The most distinctive residue of this site was the target's Leu58, a greasy side chain on a loop with two acids, Asp56 and Glu64, close by in the sequence. Beside that loop lay a helical stretch carrying the target's Ala101, Ala102, Leu105 and Asp106. A binder here had to deal with oily and acidic patches together.

The target was the head decoration protein from Candidatus Lambdaproteobacteria, possibly one domain of it. The binder was a 94-residue helical miniprotein. All structures and all changes in binding described here came out of computation; nobody measured them.

Target sequence: MAGTLGIIENTQTHKTLVADSNYGPVLIKQTITAGNYAAGQVLGRLTASGKLTAYDALAANGSELPVAILLQDADASIADQSALVGFAGVYVELNMIGLSAAGKLDLEARGIYFK

Starting binder sequence: SELEEKMSILRIVLNLLMPPEQAEKFLRLLMSMSEEDRRKIIEAMDEVMQENGMSELLSDDDYDERSIRRILRATLRGIRRIYRRAVEAHRKSQ

The two are predicted to dock like this:
């Protein structure tokens, strides 16, 4: 298991999200809330609930700090979803959704790197 | 114009600080405001950028990663405060 690239397939296309198996990824099921998200979405954590939602740099609820990468599609627009999430690891920058230069540096400080 | 030039610089900075969707949301808010309110908000953002070293960072000074992270985080914090002011000003004008 360790050192294996995670290839997350969706429908009719393949998006490689994990770029390197020599470091991470740390993969954990997490509760996703408040939206319909595709694999590759950069996630932040709501302080009040501890659940994950889209990283939103203009927010004030905890999700203004990016903390993780969504690794499978999750439609949590009506009800929360349990989904695979990546933490420490090396990811493919071009396949991320909602990444910014500031967000990238914040993720790098947490051991989440990009190629 | 000077205002248009400042808006162009702000687009570059906002796209460094936040994902494109949020940067565009902020820019659309500014363009929906009166010229007077927009000018005040842009001047406030420019002041935040200067106070936190963001303007110097854009001129390709030699910076290490920790300094870049500090400058971006401090600038974003100030920009968030200004965003909340802009949202409130716009709401009251409706």
């Amino acid at each position: 298991m360790a050192g294996t690239l995670g290839i997350i397939e969706n429908t009719q296309t393949h998006k490689t999200l994990v770029a390197d198996s020599n470091y991470g990824p740390v993969l954990i099921k997490q509760t996703i809330t408040a939206g319909n998200y595709a694999a590759g979405q950069v996630l932040g954590r709501l302080t009040a609930s501890g659940k994950l939602t889209a990283y939103d740099a203009l927010a004030a609820n905890g999700s203004e700090l990016p903390v993780a990468i969504l690794l499978q599609d999750a439609d949590a627009s009506i009800a929360d979803q349990s989904a695979l999430v990546g933490f420490a690891g090396v990811y493919v920058e071009l396949n991320m959704i909602g990444l910014s230069a500031a967000g990238k540096l914040d993720l790098e400080a947490r051991g989440i790197y990009f190629k | 114009s000077e205002l248009e030039e400042k808006m162009s610089i702000l687009r570059i900075v906002l796209n460094l600080l936040m994902p494109p969707e949020q940067a565009e949301k902020f820019l659309r808010l500014l363009m929906s405001m009166s010229e007077e309110d927009r000018r005040k908000i842009i001047e406030a953002m420019d002041e935040v950028m200067q106070e936190n070293g963001m303007s110097e960072l854009l001129s390709d000074d030699d910076y290490d990663e920790r300094s870049i992270r500090r400058i971006l985080r401090a600038t974003l914090r100030g920009i968030r405060r200004i965003y909340r002011r802009a949202v409130e000003a716009h709401r009251k004008s409706q």

The starting design was the first running best, and each trial mutated whichever design held that place at the time.

Trial 1 combined E65I, R69L, R73F and Y83R, all on the binder's long last helix. The modelled interaction got much weaker, and the running best stayed. Before, Glu65 and Arg69 lay against the target's Leu105, with Glu65 also near the like-charged Glu108; Arg73 formed a salt bridge with Asp106, and Tyr83 covered Leu58. Afterwards the model had no reliable placement for the binder. Phe73 cannot pair with an acid, which probably hurt, but the four changes can't be separated.

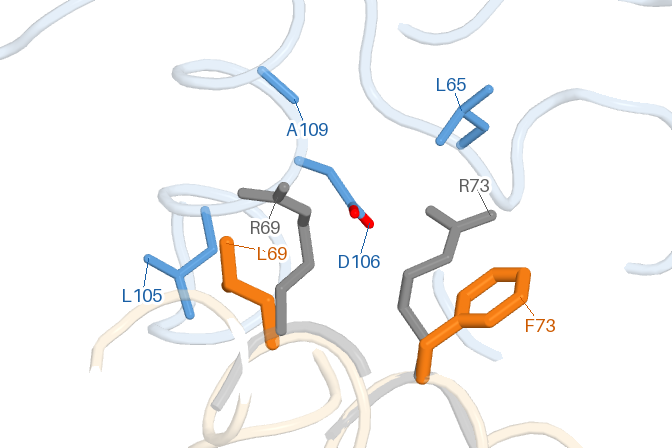
Binder mutations R73F and R69L laid onto the earlier pose, with the old side chains gray, the new ones orange and the target's Leu65, Leu105, Asp106 and Ala109 blue. Dashes in these pictures mark polar contacts in a single prediction; the description keeps to bonds found in a majority of the models.

Trial 2 brought L17Y, M18F, E65K and R80K. Again the modelled interaction became much weaker, so nothing was carried forward. Leu17, at the end of the first helix, had only grazed the target's Tyr55, Ala57, Ser100 and Ala102, while Met18 sat on Leu58. Arg80 had hydrogen-bonded to the backbone of Ala57 and lain along Glu64. No new contacts could be trusted. Tyr17 and Phe18 were bulkier than what they replaced, so crowding is a possible cause.

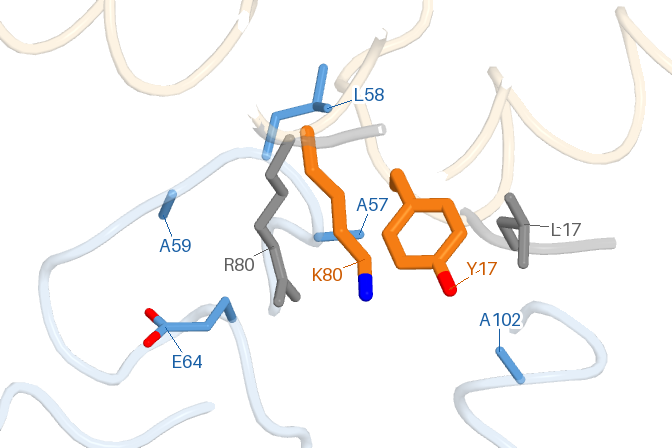
Binder mutations L17Y and R80K laid onto the earlier pose, near the target's Ala57, Leu58, Ala59, Glu64 and Ala102.

In trial 3 the mutations were M18K, P19V, L76K and R80D, and the modelled interaction was much weaker for it. The running best was kept. Met18 had covered the target's Leu58, Pro19 had touched Tyr55 and Gly98, and Leu76 had brushed Ala57. The new arrangement was too uncertain to read. Asp80 put a negative charge where Arg80 had met Glu64, a likely source of repulsion, though three other changes came with it.

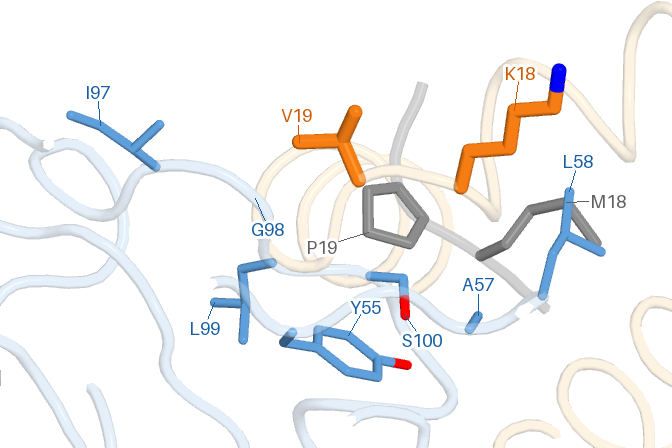
Binder mutations P19V and M18K laid onto the earlier pose, near the target's Tyr55, Ala57, Leu58, Ile97, Gly98, Leu99 and Ser100.

Trial 4 joined L17Y, P19F, Q22N and Y83L. Much weaker was the verdict on the modelled interaction, and the running best stood. Gln22, on the second helix, had packed against the target's Asp56 and Leu58 and hydrogen-bonded to the backbone of Ala57. Asn22 is polar too, but shorter, so it may not have reached as well. With no dependable pose, the loss can't be assigned to any one of the four.

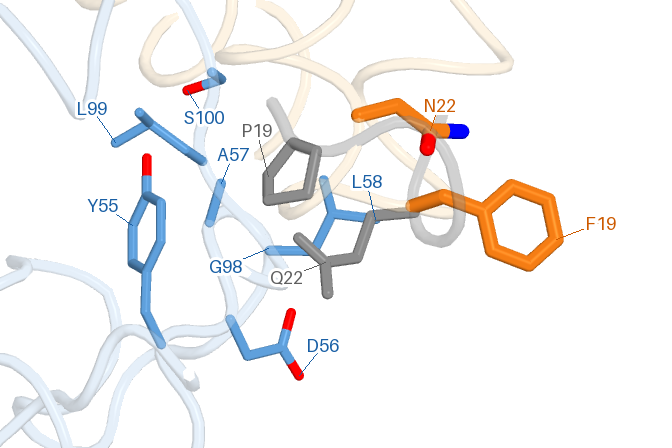
Binder mutations P19F and Q22N laid onto the earlier pose, near the target's Tyr55, Asp56, Ala57, Leu58, Gly98, Leu99 and Ser100.

Trial 5 paired M31R with S32A, both on the second helix. The modelled interaction was essentially unchanged, and the pair was not kept. Neither position had a lasting target contact before or after, which fits the flat result. Elsewhere, the binder's Leu76 now packed on the target's Ala57, and Arg80 hydrogen-bonded to the backbone of Ala59, with no visible benefit.

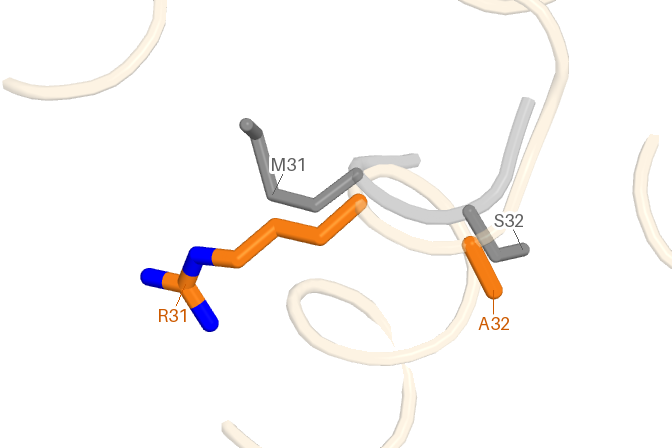
Binder mutations M31R and S32A, with no target residue close enough to be drawn.

Trial 6 held Q22M and R73Y. It left the modelled interaction much weaker, and the running best remained. Gln22 had given a side-chain hydrogen bond to the backbone of the target's Ala57, and Arg73 a salt bridge to Asp106. Methionine and tyrosine cannot replace that hydrogen bond and that charge respectively, which probably explains at least part of the loss. The model offered no clear pose to show which mattered more.

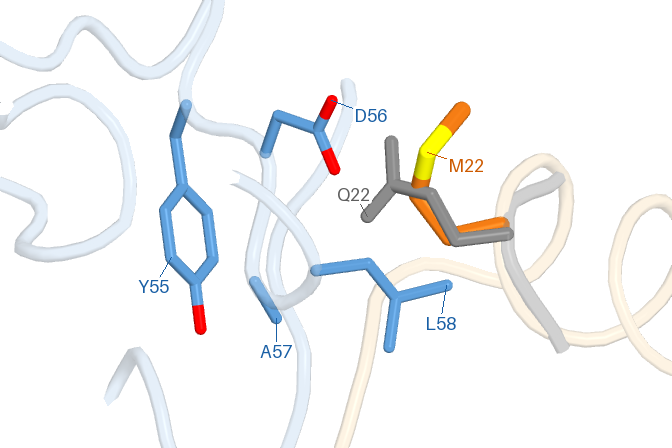
Binder mutation Q22M near the target's Tyr55, Asp56, Ala57 and Leu58.

Trial 7 tested a single mutation, L17S, and the modelled interaction got weaker. Leu17 stayed. Its touches on the target's Tyr55, Ala57, Ser100 and Ala102 had been light, yet losing it was enough to unsettle the predicted pose. Serine is smaller and polar, so some greasy contact was probably lost.

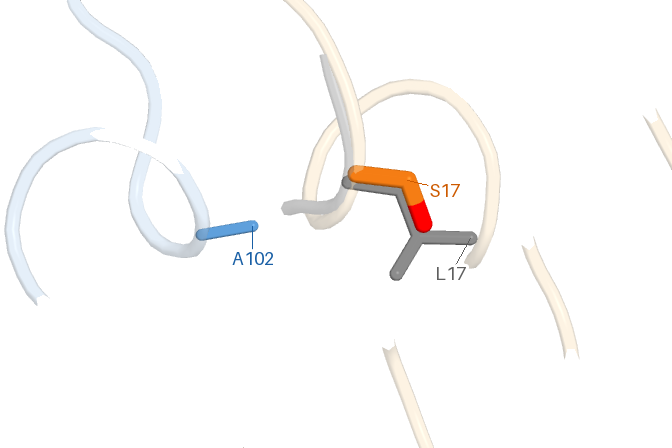
Binder mutation L17S near the target's Ala102.

Trial 8 was N15R alone, and the modelled interaction barely moved; the running best kept Asn15. This first-helix residue only skimmed the target's Ser100, and Arg15 did the same. With so little contact either way, the side chain probably had little to gain or lose.

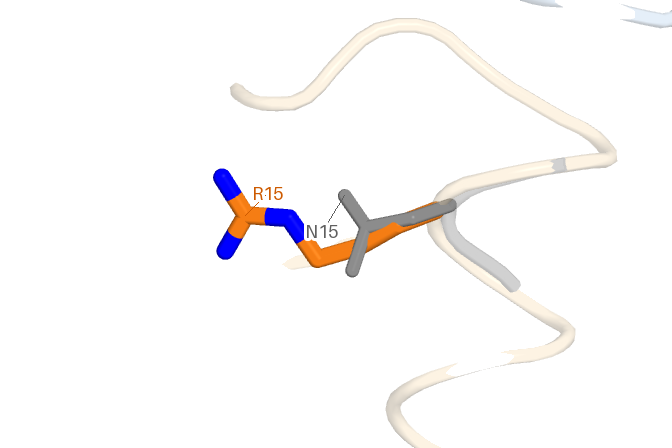
Binder mutation N15R, with no target residue close enough to be drawn.

Trial 9 put L16F together with Y83L. The modelled interaction came out weaker, so both were dropped. Leu16 had bonded through its own backbone to the backbone of the target's Ala101 and Ala102, while Tyr83 had packed on Leu58. Phe16 may have been too bulky beside those alanines, and Leu83 lacked the aromatic ring, but the uncertain pose did not say which counted.

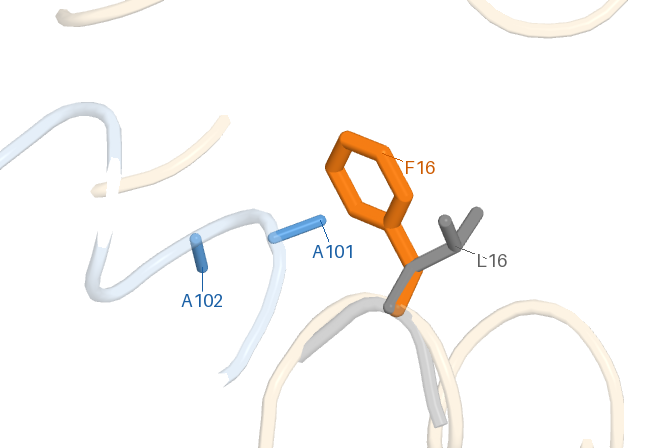
Binder mutation L16F near the target's Ala101 and Ala102.

Trial 10 returned to position 17 with L17P alone, and the modelled interaction was much weaker. The running best kept its leucine. Proline is greasy, so polarity was not the issue here; its rigid ring probably disturbed the end of the first helix. The light contacts around the target's Ala102 could no longer be placed with confidence.

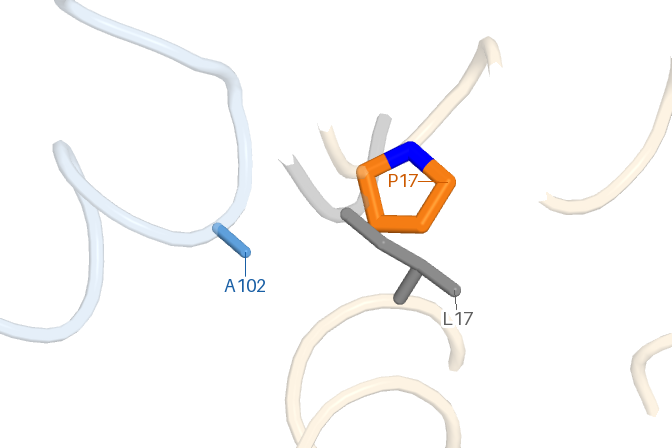
Binder mutation L17P near the target's Ala102.

Trial 11 was L76N alone. A weaker modelled interaction followed, and Leu76 was retained. This residue of the last helix had only brushed the target's Ala57, but asparagine there left the pose unclear. Swapping an oily side chain for a polar one beside an alanine is the likeliest reason.

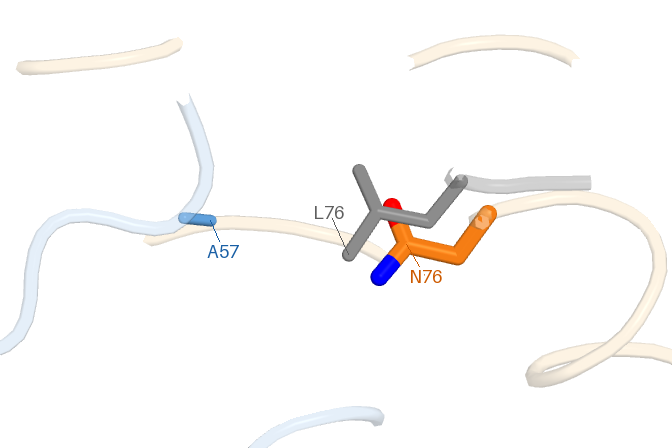
Binder mutation L76N near the target's Ala57.

Trial 12 combined M18N and E65I, and the modelled interaction got weaker, leaving the running best in place. Met18 had packed on the target's Leu58, a greasy match that polar asparagine probably could not supply. Ile65 removed the like charge near Glu108, but that did not rescue the pair, and the pose was again unreliable.

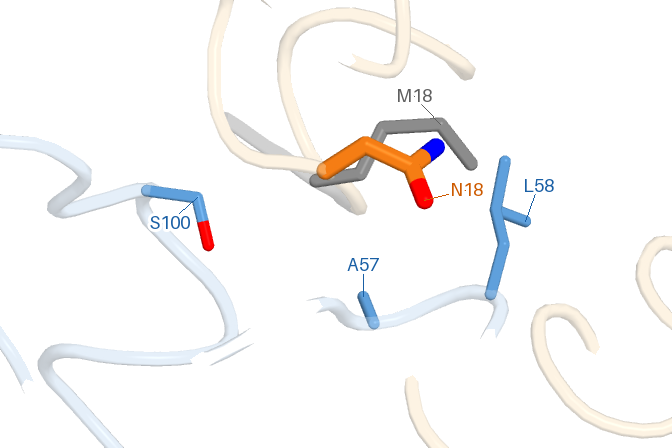
Binder mutation M18N near the target's Ala57, Leu58 and Ser100.

Trial 13 was R69M alone, and the modelled interaction stayed level; the running best kept Arg69. Both the old arginine and the new methionine lay against the target's Leu105. Removing the positive charge therefore seemed to matter little by itself.

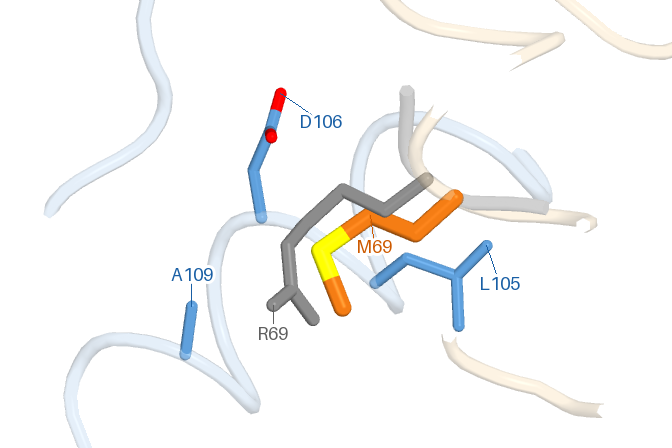
Binder mutation R69M near the target's Leu105, Asp106 and Ala109.

Trial 14 made R69A at the same position, and the modelled interaction got stronger. R69A was carried forward in the new running best. Alanine still touched the target's Leu105. Since methionine, also uncharged but long, had changed nothing, the small size of alanine is the more likely advantage.

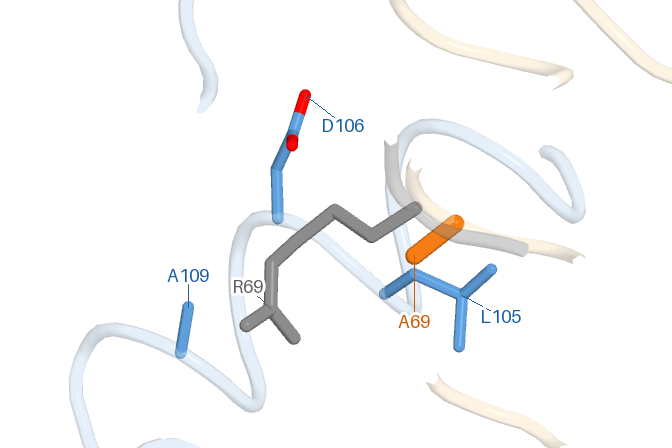
Binder mutation R69A near the target's Leu105, Asp106 and Ala109.

Trial 15 added Q22S and D61K, and the modelled interaction became much stronger. Both mutations were carried forward. Ser22 hydrogen-bonded to the target's Asp56 and to the backbone of Ala57, and still packed on Leu58. Nearby, the binder's Lys25 gained a salt bridge with Asp56 and a contact with Leu58; the shorter serine may have made room for it. Glu65 lost its contact with Leu105 and its closeness to Glu108. Lys61 touched nothing on the target, but its share was never isolated.

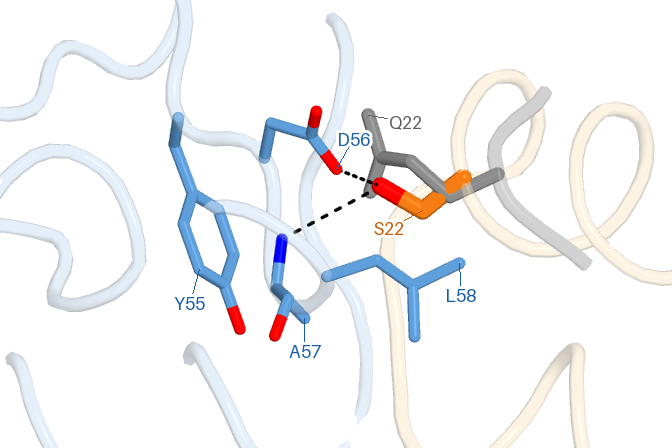
Binder mutation Q22S near the target's Tyr55, Asp56, Ala57 and Leu58.

Trial 16 tried A89L, far along the last helix, and the modelled interaction was about as strong as before. It was not kept. Neither side chain had a steady target contact, in line with the result. Arg80 merely exchanged a hydrogen bond to the backbone of the target's Ala59 for one to that of Glu64.

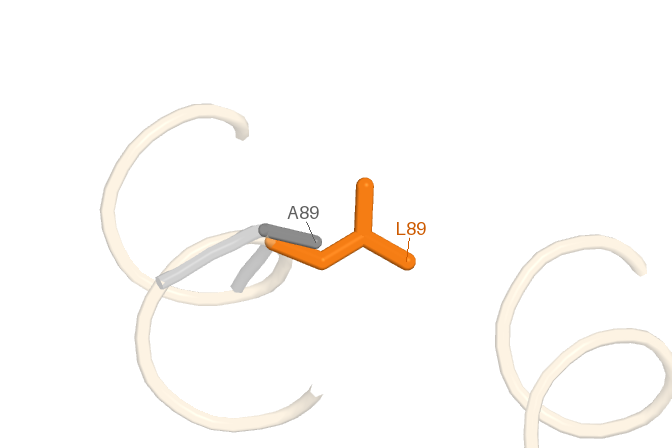
Binder mutation A89L, with no target residue close enough to be drawn.

Trial 17 brought L17Q and S22K, which made the modelled interaction much weaker. The running best kept Leu17 and Ser22. Ser22 had been bonded to the target's Asp56 and the backbone of Ala57. Lysine could in principle pair with Asp56, but it is far larger than serine and may have crowded that spot. Polar Gln17 may have hurt as well, and the pose was too vague to divide the blame.

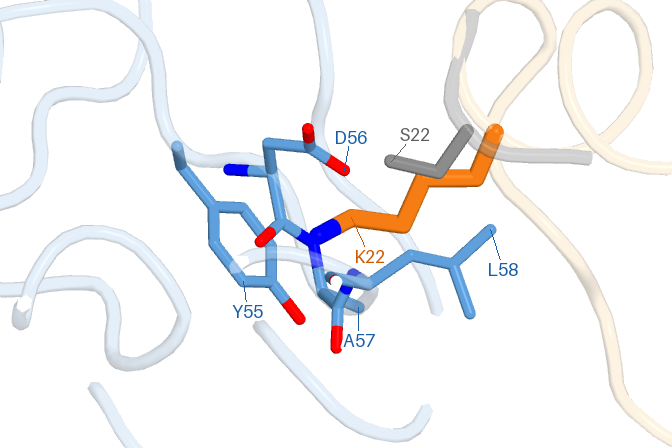
Binder mutation S22K laid onto the earlier pose, near the target's Tyr55, Asp56, Ala57 and Leu58.

Trial 18 combined I12K, N15G, K25R and R39Q, and the modelled interaction got stronger. All four were carried forward. Arg25 kept the salt bridge with the target's Asp56 but gave up Lys25's contact with Leu58. Gly15 still only skimmed Ser100, and positions 12 and 39 had no steady contact. Arg80 again moved a hydrogen bond from the backbone of Ala59 to that of Glu64. These contacts don't clearly explain the gain.

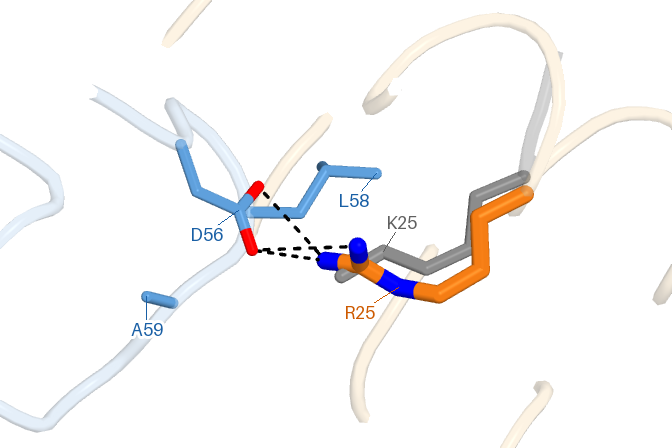
Binder mutation K25R near the target's Asp56, Leu58 and Ala59.

Trial 19 paired L17D with R80A, and the modelled interaction was much weaker, so the running best was unchanged. Arg80 had hydrogen-bonded to the backbone of the target's Ala57 and Glu64, which alanine's side chain cannot do. Asp17 also placed a charge where a greasy residue had been. Either could have unsettled the pose.

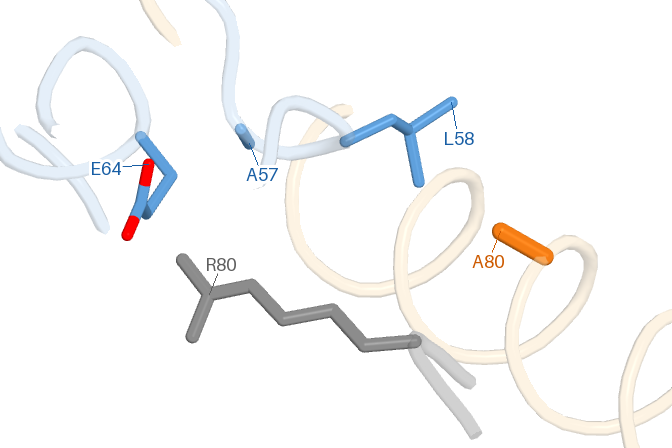
Binder mutation R80A laid onto the earlier pose, near the target's Ala57, Leu58 and Glu64.

The overall best was therefore the design from trial 18, carrying R69A, Q22S, D61K, I12K, N15G, K25R and R39Q. Its modelled interaction was much stronger than the starting design's, with a confidently predicted interface.

Final binder sequence: SELEEKMSILRKVLGLLMPPESAERFLRLLMSMSEEDRQKIIEAMDEVMQENGMSELLSDKDYDERSIARILRATLRGIRRIYRRAVEAHRKSQ

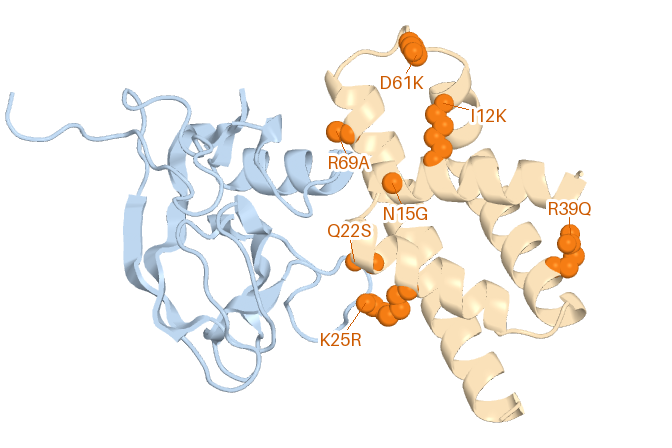
The whole final complex, with the target pale blue, the binder pale orange and the side chains that differ from the start shown as orange spheres.

What did the predictions favor for this target? Around Leu58, they favored a greasy and aromatic cover: Met18, Phe26 and Tyr83 all packed there in the final design. Replacements at 18 and 83 always came out weaker, though always in company with other mutations. Leu17 was the clearest case for keeping a residue, since serine and proline each failed alone despite its light contacts. Leu76 likewise did better than asparagine.

For the acids, they favored positive charge with a partner: Arg25 on Asp56 and Arg73 on Asp106. Arg80 held the backbone of Ala57 and Glu64, and lysine, aspartate and alanine there all appeared in weaker combinations. At position 22, a small hydrogen-bonding serine looked best, while asparagine, methionine and lysine sat in losing sets. Against Leu105, small Ala69 was favored over arginine or methionine.

The things to avoid were polar side chains at 17 and 76, proline at 17, and, more tentatively, bulk at 16 and 22 or loss of the arginines at 73 and 80. Positions without steady contact, such as 31, 32 and 89, had little effect when mutated. Whether any of these designs truly binds remains unknown.